The target, a MarR-type helix-turn-helix domain-containing protein, had the sequence: MSDSIKETPNRSVCELSLDEQLCFPLYAAANATIRAYRPLLEPLGLTYPQYLVMLVLWERDGLKVTEIGRRLHLDTGTLTPLVKRLEAAGLVQRSRLVEDERCVAVTLTQDGRALQEAARGIPGTMKQTLPLDADTVAALKAGLSRLIEVSETLNGRD

The starting design, an 89-residue minibinder, had the sequence: SKNEYAVETLEEILEKHKKDGVEALFVIFRRNRKTGELEVVLILYKDDNFLDMVTLPLDKVTEELKRRLRERAEKRGVKEVYFVNIGLQ

A model of the two together, with the target as the first chain:
């Protein structure tokens, strides 16, 4: 009867130590890098997620919201507000596809296309701000890509 | 006027960077999302890097303002000048 907590995982100091947490460095690094983008993006009227959407469209215009989400690992519920704000800013337009009214395509306006030229200074400036050697960058990309892949397999992609 | 101040400020930052070989100027017209005030952002470039960025209030976007900004940049050897509107619809 008193076996309701048969083996409560009791936290030793080591197991609950911040320095032993695998995901804390990910959290800290993401926040720090996003903060570093802010002074470069704010003059362009973009948040970091909006910048990511623009990066996708600058590579290939006229994508469906679902395709943008696939590239960014974001569901449509997260993307729809971002795209609406970009449309309100005059950088993109949304339209429903004639052949499939459930699908919303996103295209760059002339201002959205022109903003790519203003954004060309961001990658170089970020390299100066966050100077990591090529081997470290390659290792981080590989490890992070693997983590994303594993996490999405586990959660069942949306 | 705020428009005249924007032209004067462009002259100042071009002078500040006269030895840096400024290649391009980006001019962004927008509204401040908190105050609704019209603003201009002036961005100077070299080798795909930002050299300087400044945000200023503006009275209105006019073709005369654009002409003056372009002329001042081109007089200093800036080869490319871009104008972009954000949220002015």
């Amino acid at each position: 009867m008193s076996d309701s907590i048969k083996e409560t995982p009791n936290r030793s100091v080591c197991e609950l130590s911040l320095d032993e947490q695998l995901c804390f460095p990910l959290y800290a690094a993401a926040n720090a890098t996003i903060r570093a983008y802010r002074p470069l993006l704010e003059p362009l009227g973009l948040t970091y997620p909006q910048y990511l959407v623009m990066l996708v469209l600058w590579e290939r215009d006229g994508l469906k919201v679902t395709e943008i989400g696939r590239r960014l690992h974001l569901d449509t519920g997260t993307l729809t507000p971002l795209v609406k704000r970009l449309e309100a800013a005059g950088l993109v337009q949304r339209s429903r596809l004639v052949e499939d009214e459930r699908c919303v395509a996103v295209t760059l306006t002339q201002d959205g296309r022109a903003l790519q030229e203003a954004a060309r200074g961001i990658p170089g400036t970020m390299k100066q701000t966050l100077p990591l050697d090529a081997d470290t960058v390659a290792a981080l990309k590989a490890g992070l890509s693997r983590l994303i892949e594993v996490s999405e397999t586990l959660n069942g992609r949306d | 006027s705020k428009n005249e101040y924007a032209v004067e400020t462009l002259e100042e930052i071009l002078e500040k960077h006269k030895k840096d070989g400024v290649e391009a100027l980006f001019v962004i017209f927008r509204r401040n999302r908190k105050t609704g005030e019209l603003e201009v952002v002036l961005i100077l470039y070299k080798d795909d890097n930002f050299l300087d960025m400044v945000t200023l209030p503006l009275d209105k976007v006019t073709e005369e303002l654009k002409r003056r900004l372009r002329e001042r940049a081109e007089k200093r050897g800036v080869k490319e000048v871009y104008f972009v509107n954000i949220g002015l619809q």

The site was a mostly helical surface comprising target L40 to L44, A89, and D111 to T125, which the binder covered with four strands and a loop. All structures and changes in binding were computed, not measured. Each candidate was made from and compared with the baseline, the best design up to that point.

## V41L and N49Y

Binder V41 rested on target P43, and N49 hydrogen-bonded to the backbone of target T125. Taken together, V41L and N49Y appeared to disfavor predicted binding. The candidate could not be placed reliably on the target, leaving the cause unresolved.

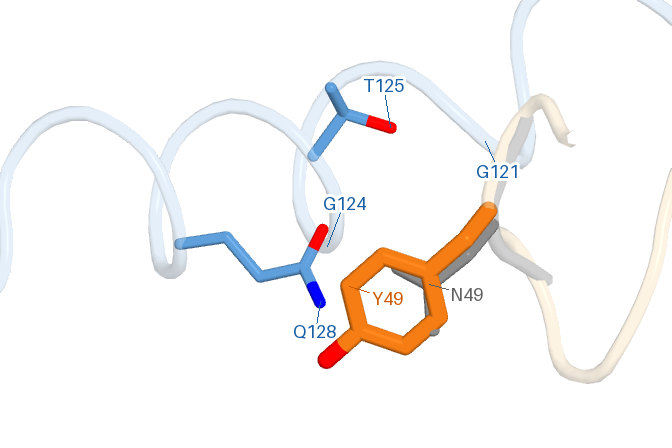
N49Y is shown near target G121, T125 and Q128, with the old side chain gray, the new one orange and target residues blue. Only one of the repeated predictions is pictured each time, with dashes for its possible hydrogen bonds; only those that persist from model to model count as bonds in the text.

## A24K

Binder A24, on the first strand, had no consistent contact with the target. The predicted consequence of A24K was improved binding, and this candidate became the baseline. The lysine formed a salt bridge with target E117, which probably outweighed repulsion from the target's nearby R120.

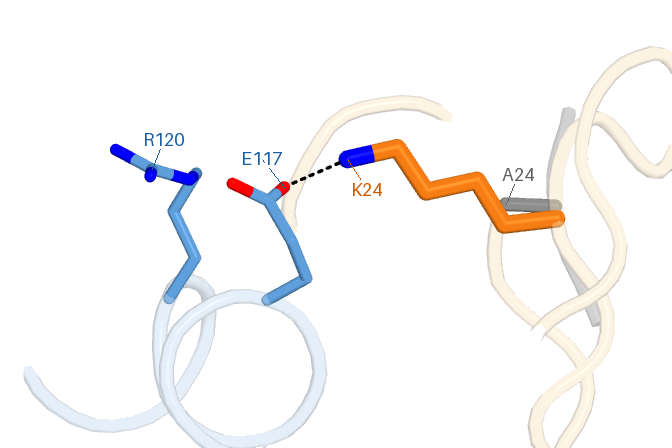
A24K is shown with target E117 and R120.

## R30F, R33Y and N85R

Binder R30 formed a salt bridge with target E42 and hydrogen bonds to the E42 and P43 backbone. R33 grazed target G45, and the N85 backbone bonded to target D111. The form carrying R30F, R33Y and N85R was predicted to perform far worse than the baseline. No dependable complex emerged; losing the polar contacts of R30 may have contributed, but no substitution was isolated.

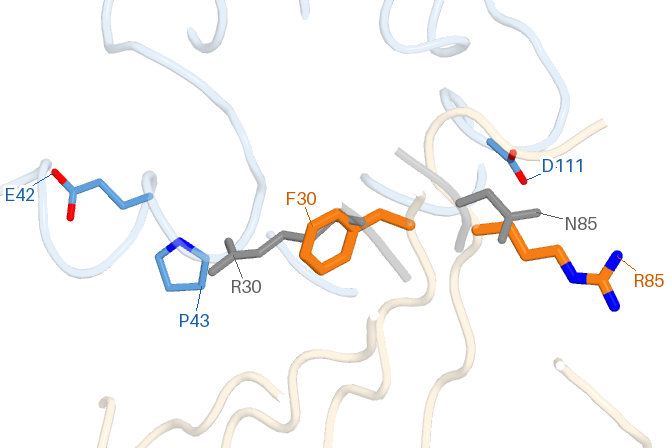
R30F and N85R are shown with target E42, P43 and D111.

## R30W and G87E

R30W replaced the same arginine, and G87E a loop glycine bonded backbone to backbone with target A89. The prediction was a far worse binder, whose placement was uncertain. A bulky aromatic may have been a poor partner for the acid and backbone oxygens around target E42.

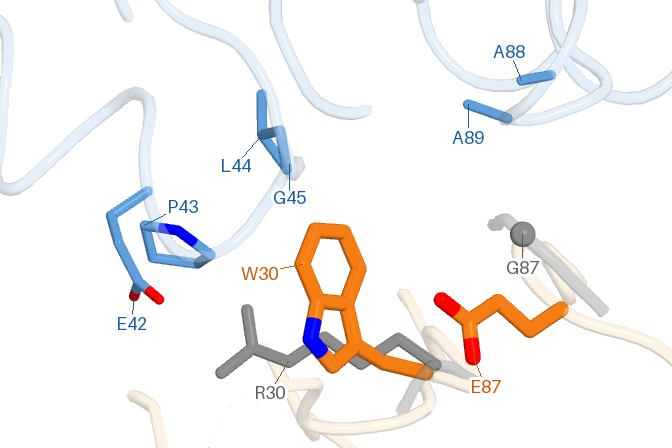
R30W and G87E are laid onto the earlier design's pose, near target E42, P43 and A89.

## G87E

Given only G87E, at the backbone contact with target A89, the binder was expected to bind worse. The hydrogen bond survived and the glutamate packed against A89, so the loss may have reflected the loop's preference for flexible glycine, or a new approach of binder R33 to the like-charged target R85. The milder decline suggested that R30W had added to the preceding loss.

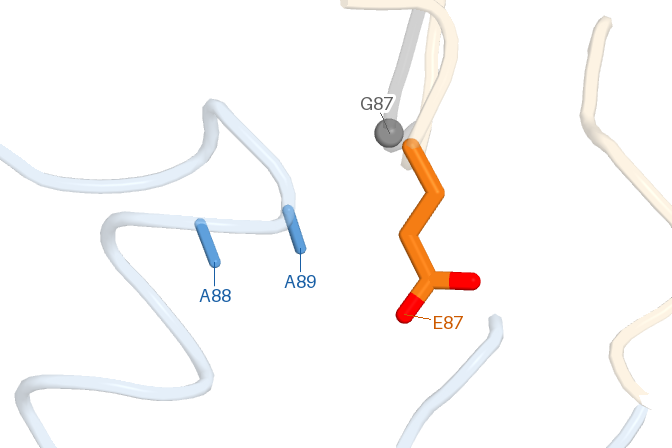
G87E is shown with target A88 and A89.

## R30K, F50Y and I86V

Binder R30 engaged target E42 and P43, F50 lay against target L40 and I122, and I86 against target L44. As a group, R30K, F50Y and I86V appeared to favor modelled binding, and all entered the baseline. K30 packed against target P43 without the salt bridge, and V86 met target L91. Y50, on the third strand, contacted target L40 and G121 and hydrogen-bonded to the A118 backbone. Its added hydroxyl offered a plausible gain, although credit could not be apportioned.

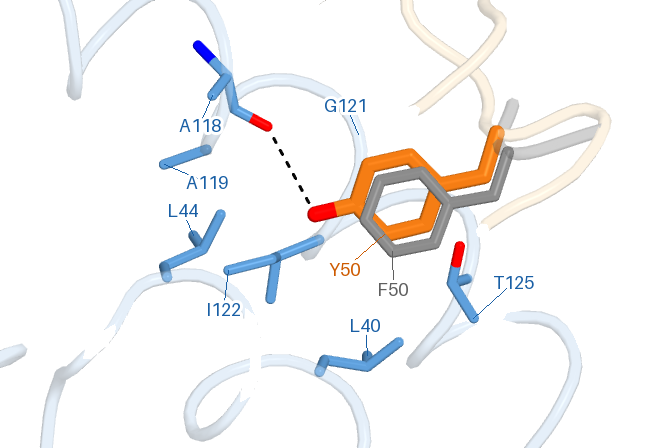
F50Y is shown with target L40, A118, G121 and I122.

## F83V

Binder F83, on the fourth strand, only brushed target D111. With F83V, predicted binding held, and the baseline was kept. The valine was equally peripheral, suggesting that the ring had contributed little to the interface.

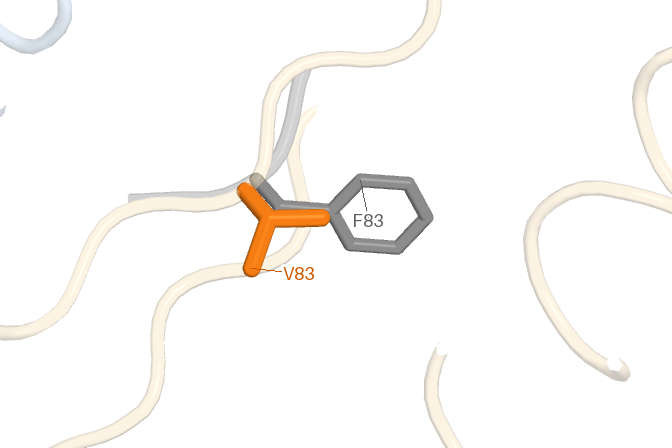
F83V is shown, with no target residue close enough to draw.

## R33K, Y50K and G87V

Binder R33 skirted target G45 to T47, Y50 engaged target L40, A118 and G121, and G87 bonded to target A89. The form with R33K, Y50K and G87V performed far worse than the baseline in the prediction. All three new residues made only glancing contacts, and the hydrogen bonds to target A118 and A89 disappeared. These losses, along with that of the aromatic packing, probably outweighed a new salt bridge from binder K30 to target E42.

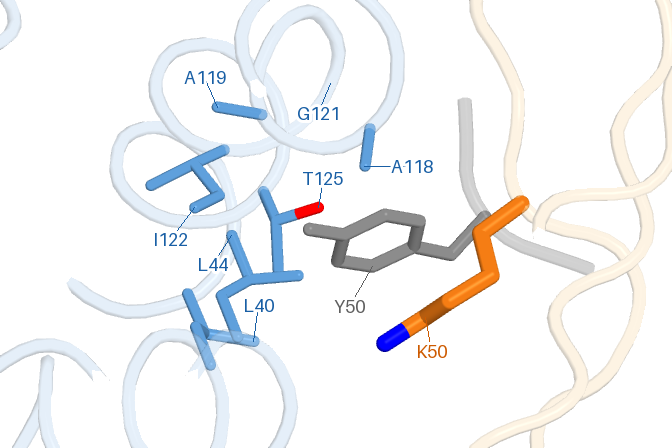
Y50K is shown with target L40, A118, G121 and I122.

## F26Y and I28F

On the first strand, binder F26 lay against target E117 and A118, and I28 against target L44. F26Y with I28F gave a far worse predicted binder. No reliable arrangement was found, perhaps because two enlarged neighbors crowded the target helices.

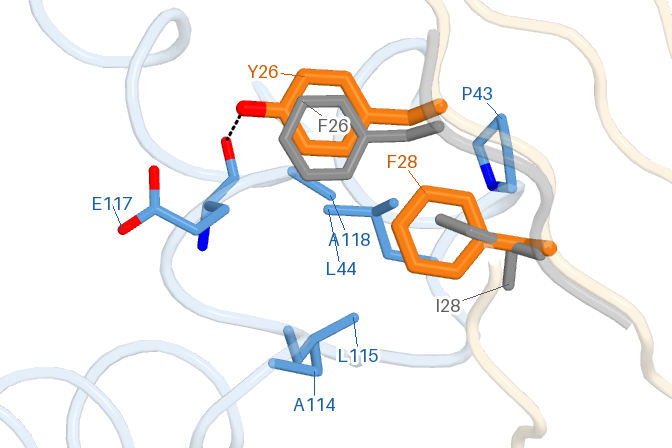
F26Y and I28F are shown with target L44, E117 and A118.

## N85G and G87N

Binder N85 and G87 bonded through their backbones to target D111 and A89, respectively. Given N85G and G87N, the binder was expected to bind less well. Both bonds persisted and N87 added packing against target A89, so the contacts did not explain the decline, although it echoed G87E.

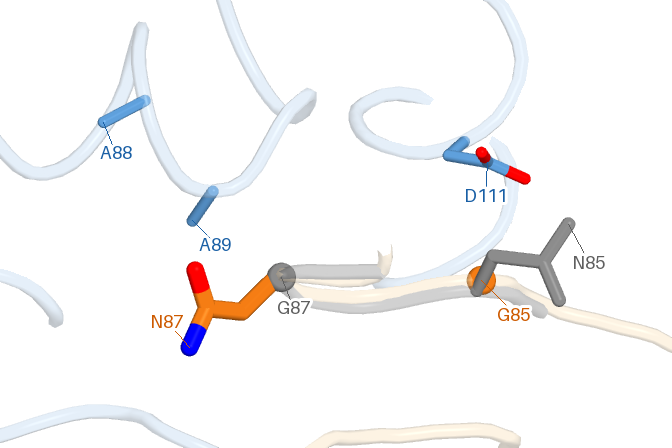
N85G and G87N are shown with target A88, A89 and D111.

## F26V

F26V shortened the side chain facing target E117 and A118. Taken on its own, it appeared to favor predicted binding and was carried forward. Valine kept both contacts, while binder K24 gained a hydrogen bond to the target E117 backbone. The smaller, strand-favoring residue may have allowed a closer fit, despite bringing binder K24 and D48 near like charges on the target.

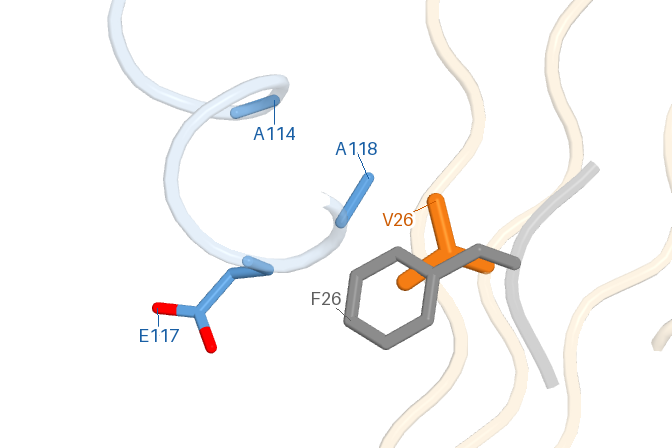
F26V is shown with target A114, E117 and A118.

## I28L and Y82H

Binder I28 contacted target L44, and Y82, on the fourth strand, leaned on target E117. The computed consequence of I28L and Y82H was weaker binding. Both new residues kept those partners, leaving no clear explanation in the contacts.

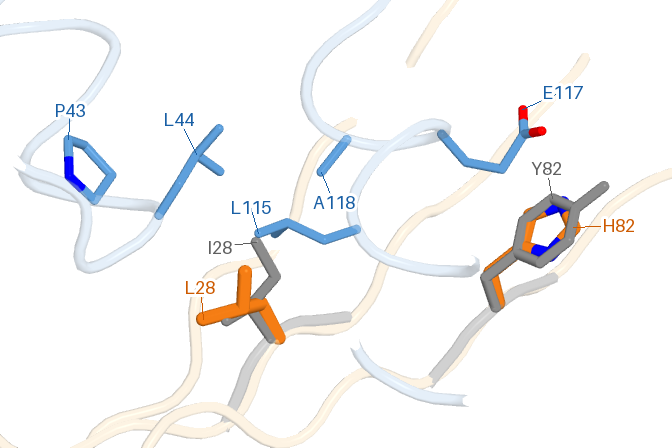
I28L and Y82H are shown with target L44 and E117.

## Y82E

Y82E put an acid in place of the ring lying on target E117. This form was predicted to perform far worse than the baseline. The glutamate lost that contact and scarcely reached target A114, while binder K24 and D48 lost hydrogen bonds to the target backbone. Lost packing and repulsion from target E117 were likely causes.

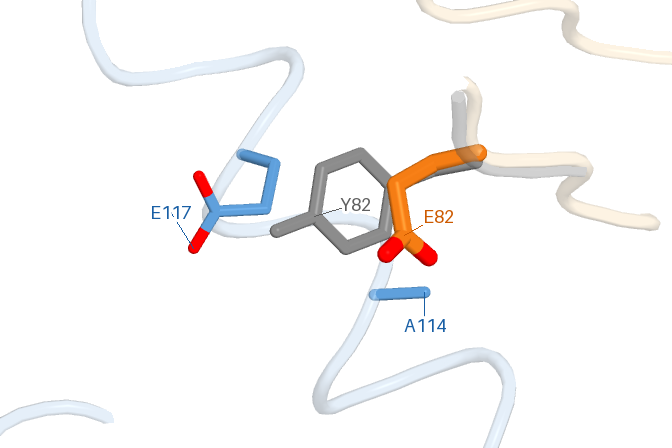
Y82E is shown with target A114 and E117.

## V86I

V86I restored the starting residue where valine had contacted target L91. The result was no appreciable change in predicted binding, and valine was retained. Isoleucine met target L44 instead, binder Q89 bonded to target D111, and binder V41 left target P43, changes that may have balanced out.

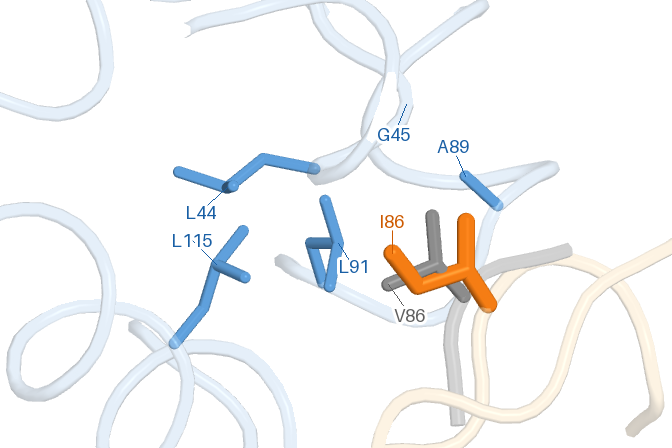
V86I is shown with target L44, A89, L91 and L115.

## K24L, K30L and Y82R

Binder K24 and Y82 both engaged target E117, and K30 lay on target P43. Given K24L, K30L and Y82R, the binder was expected to bind far worse. The modelled complex was too uncertain to interpret, although removing both the salt-bridging lysine and the ring beside target E117 was plausibly costly.

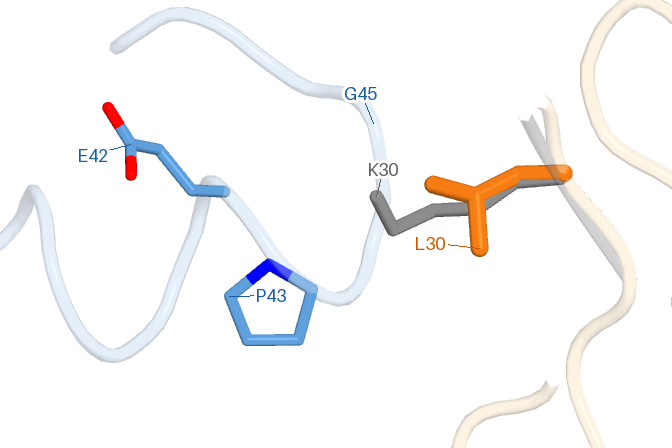
K30L is shown with target E42, P43 and G45.

## V41Y

Binder V41, on the second strand, sat against target P43. On its own, V41Y appeared neutral for predicted binding and was not adopted. Tyrosine kept that contact, suggesting room for a larger residue, although binder V86 parted from target L91.

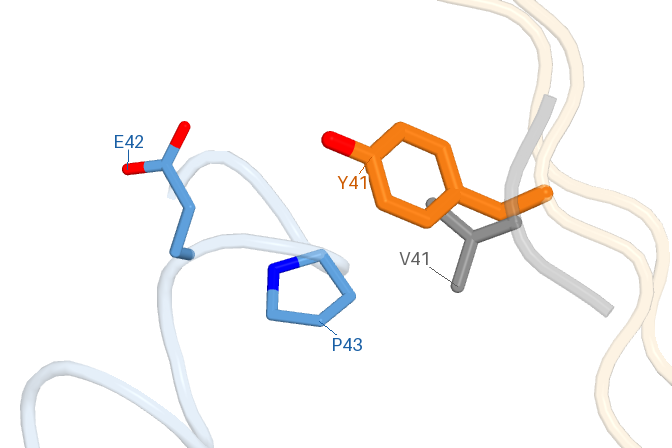
V41Y is shown with target E42 and P43.

## Y45M and N85G

Binder Y45 packed against target A118 and bonded to its backbone, while the N85 backbone bonded to target D111. With Y45M and N85G, predicted binding improved, and both joined the baseline. M45 lay against target R120 and G85 kept the backbone bond, but binder K24 and D48 lost hydrogen bonds. Flexible methionine may have suited the arginine's aliphatic stem, although neither substitution was tested alone.

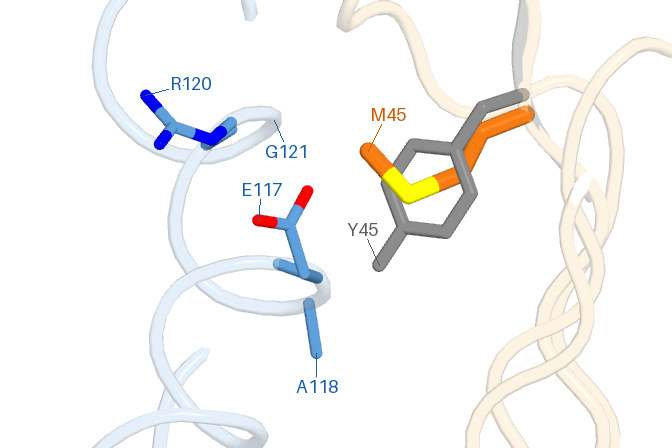
Y45M is shown with target A118, R120 and G121.

## R33E, G85R and V86I

Binder R33 lightly touched target T47, the G85 backbone bonded to target D111, and V86 contacted target L91. The form with R33E, G85R and V86I was predicted to perform on a par with the baseline, which stood. Binder R85 added a salt bridge to target D111, possibly offset by looser packing at I86, while E33 made no lasting contact.

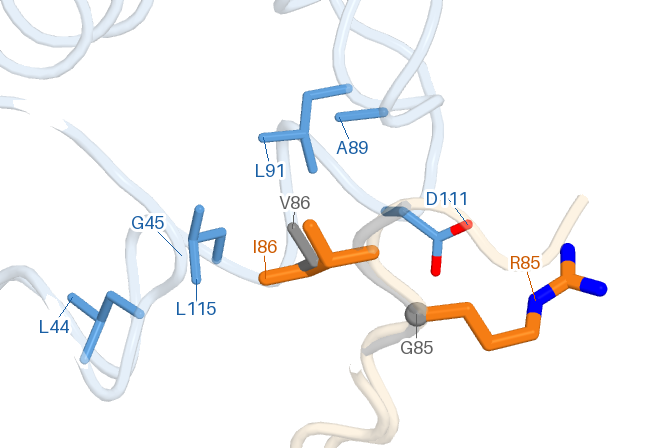
G85R and V86I are shown with target L44, L91 and D111.

## What the predictions favored

The best design combined A24K, F26V, R30K, Y45M, F50Y, N85G and I86V. It ranked far above the start in predicted binding and had a confidently modelled interface.

Its sequence was: SKNEYAVETLEEILEKHKKDGVEKLVVIFKRNRKTGELEVVLILMKDDNYLDMVTLPLDKVTEELKRRLRERAEKRGVKEVYFVGVGLQ

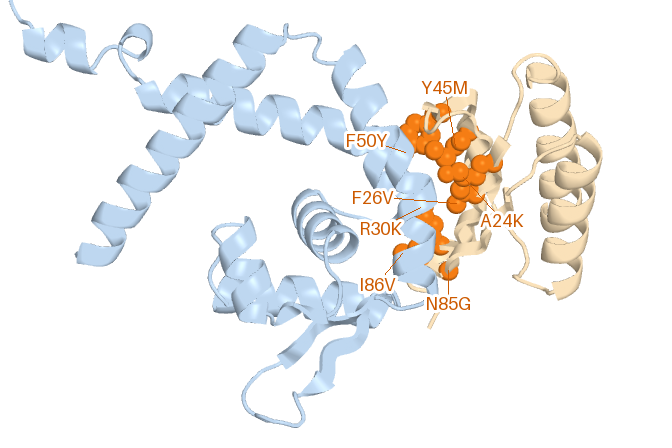
The final complex is shown with the target pale blue, the binder pale orange and side chains differing from the start as orange spheres.

The clearest preferences surrounded target E117, where the predictions favored a positive charge at binder position 24, a compact hydrophobe at 26 and tyrosine at 82. Binder I28, V41, M53, V84 and V86 supplied nonpolar packing, with some latitude in size at 41 and 86. Y50 at the target A118 backbone, M45 against target R120 and K30 beside target P43 were favored, but only as parts of combined substitutions. Binder positions 85 and 87 bonded through their backbones, and every candidate lacking G87 ranked lower.

The predictions argued against an acid at binder position 82 or 87 and, less directly, against aromatics at 28 or 30 and lysine at 50.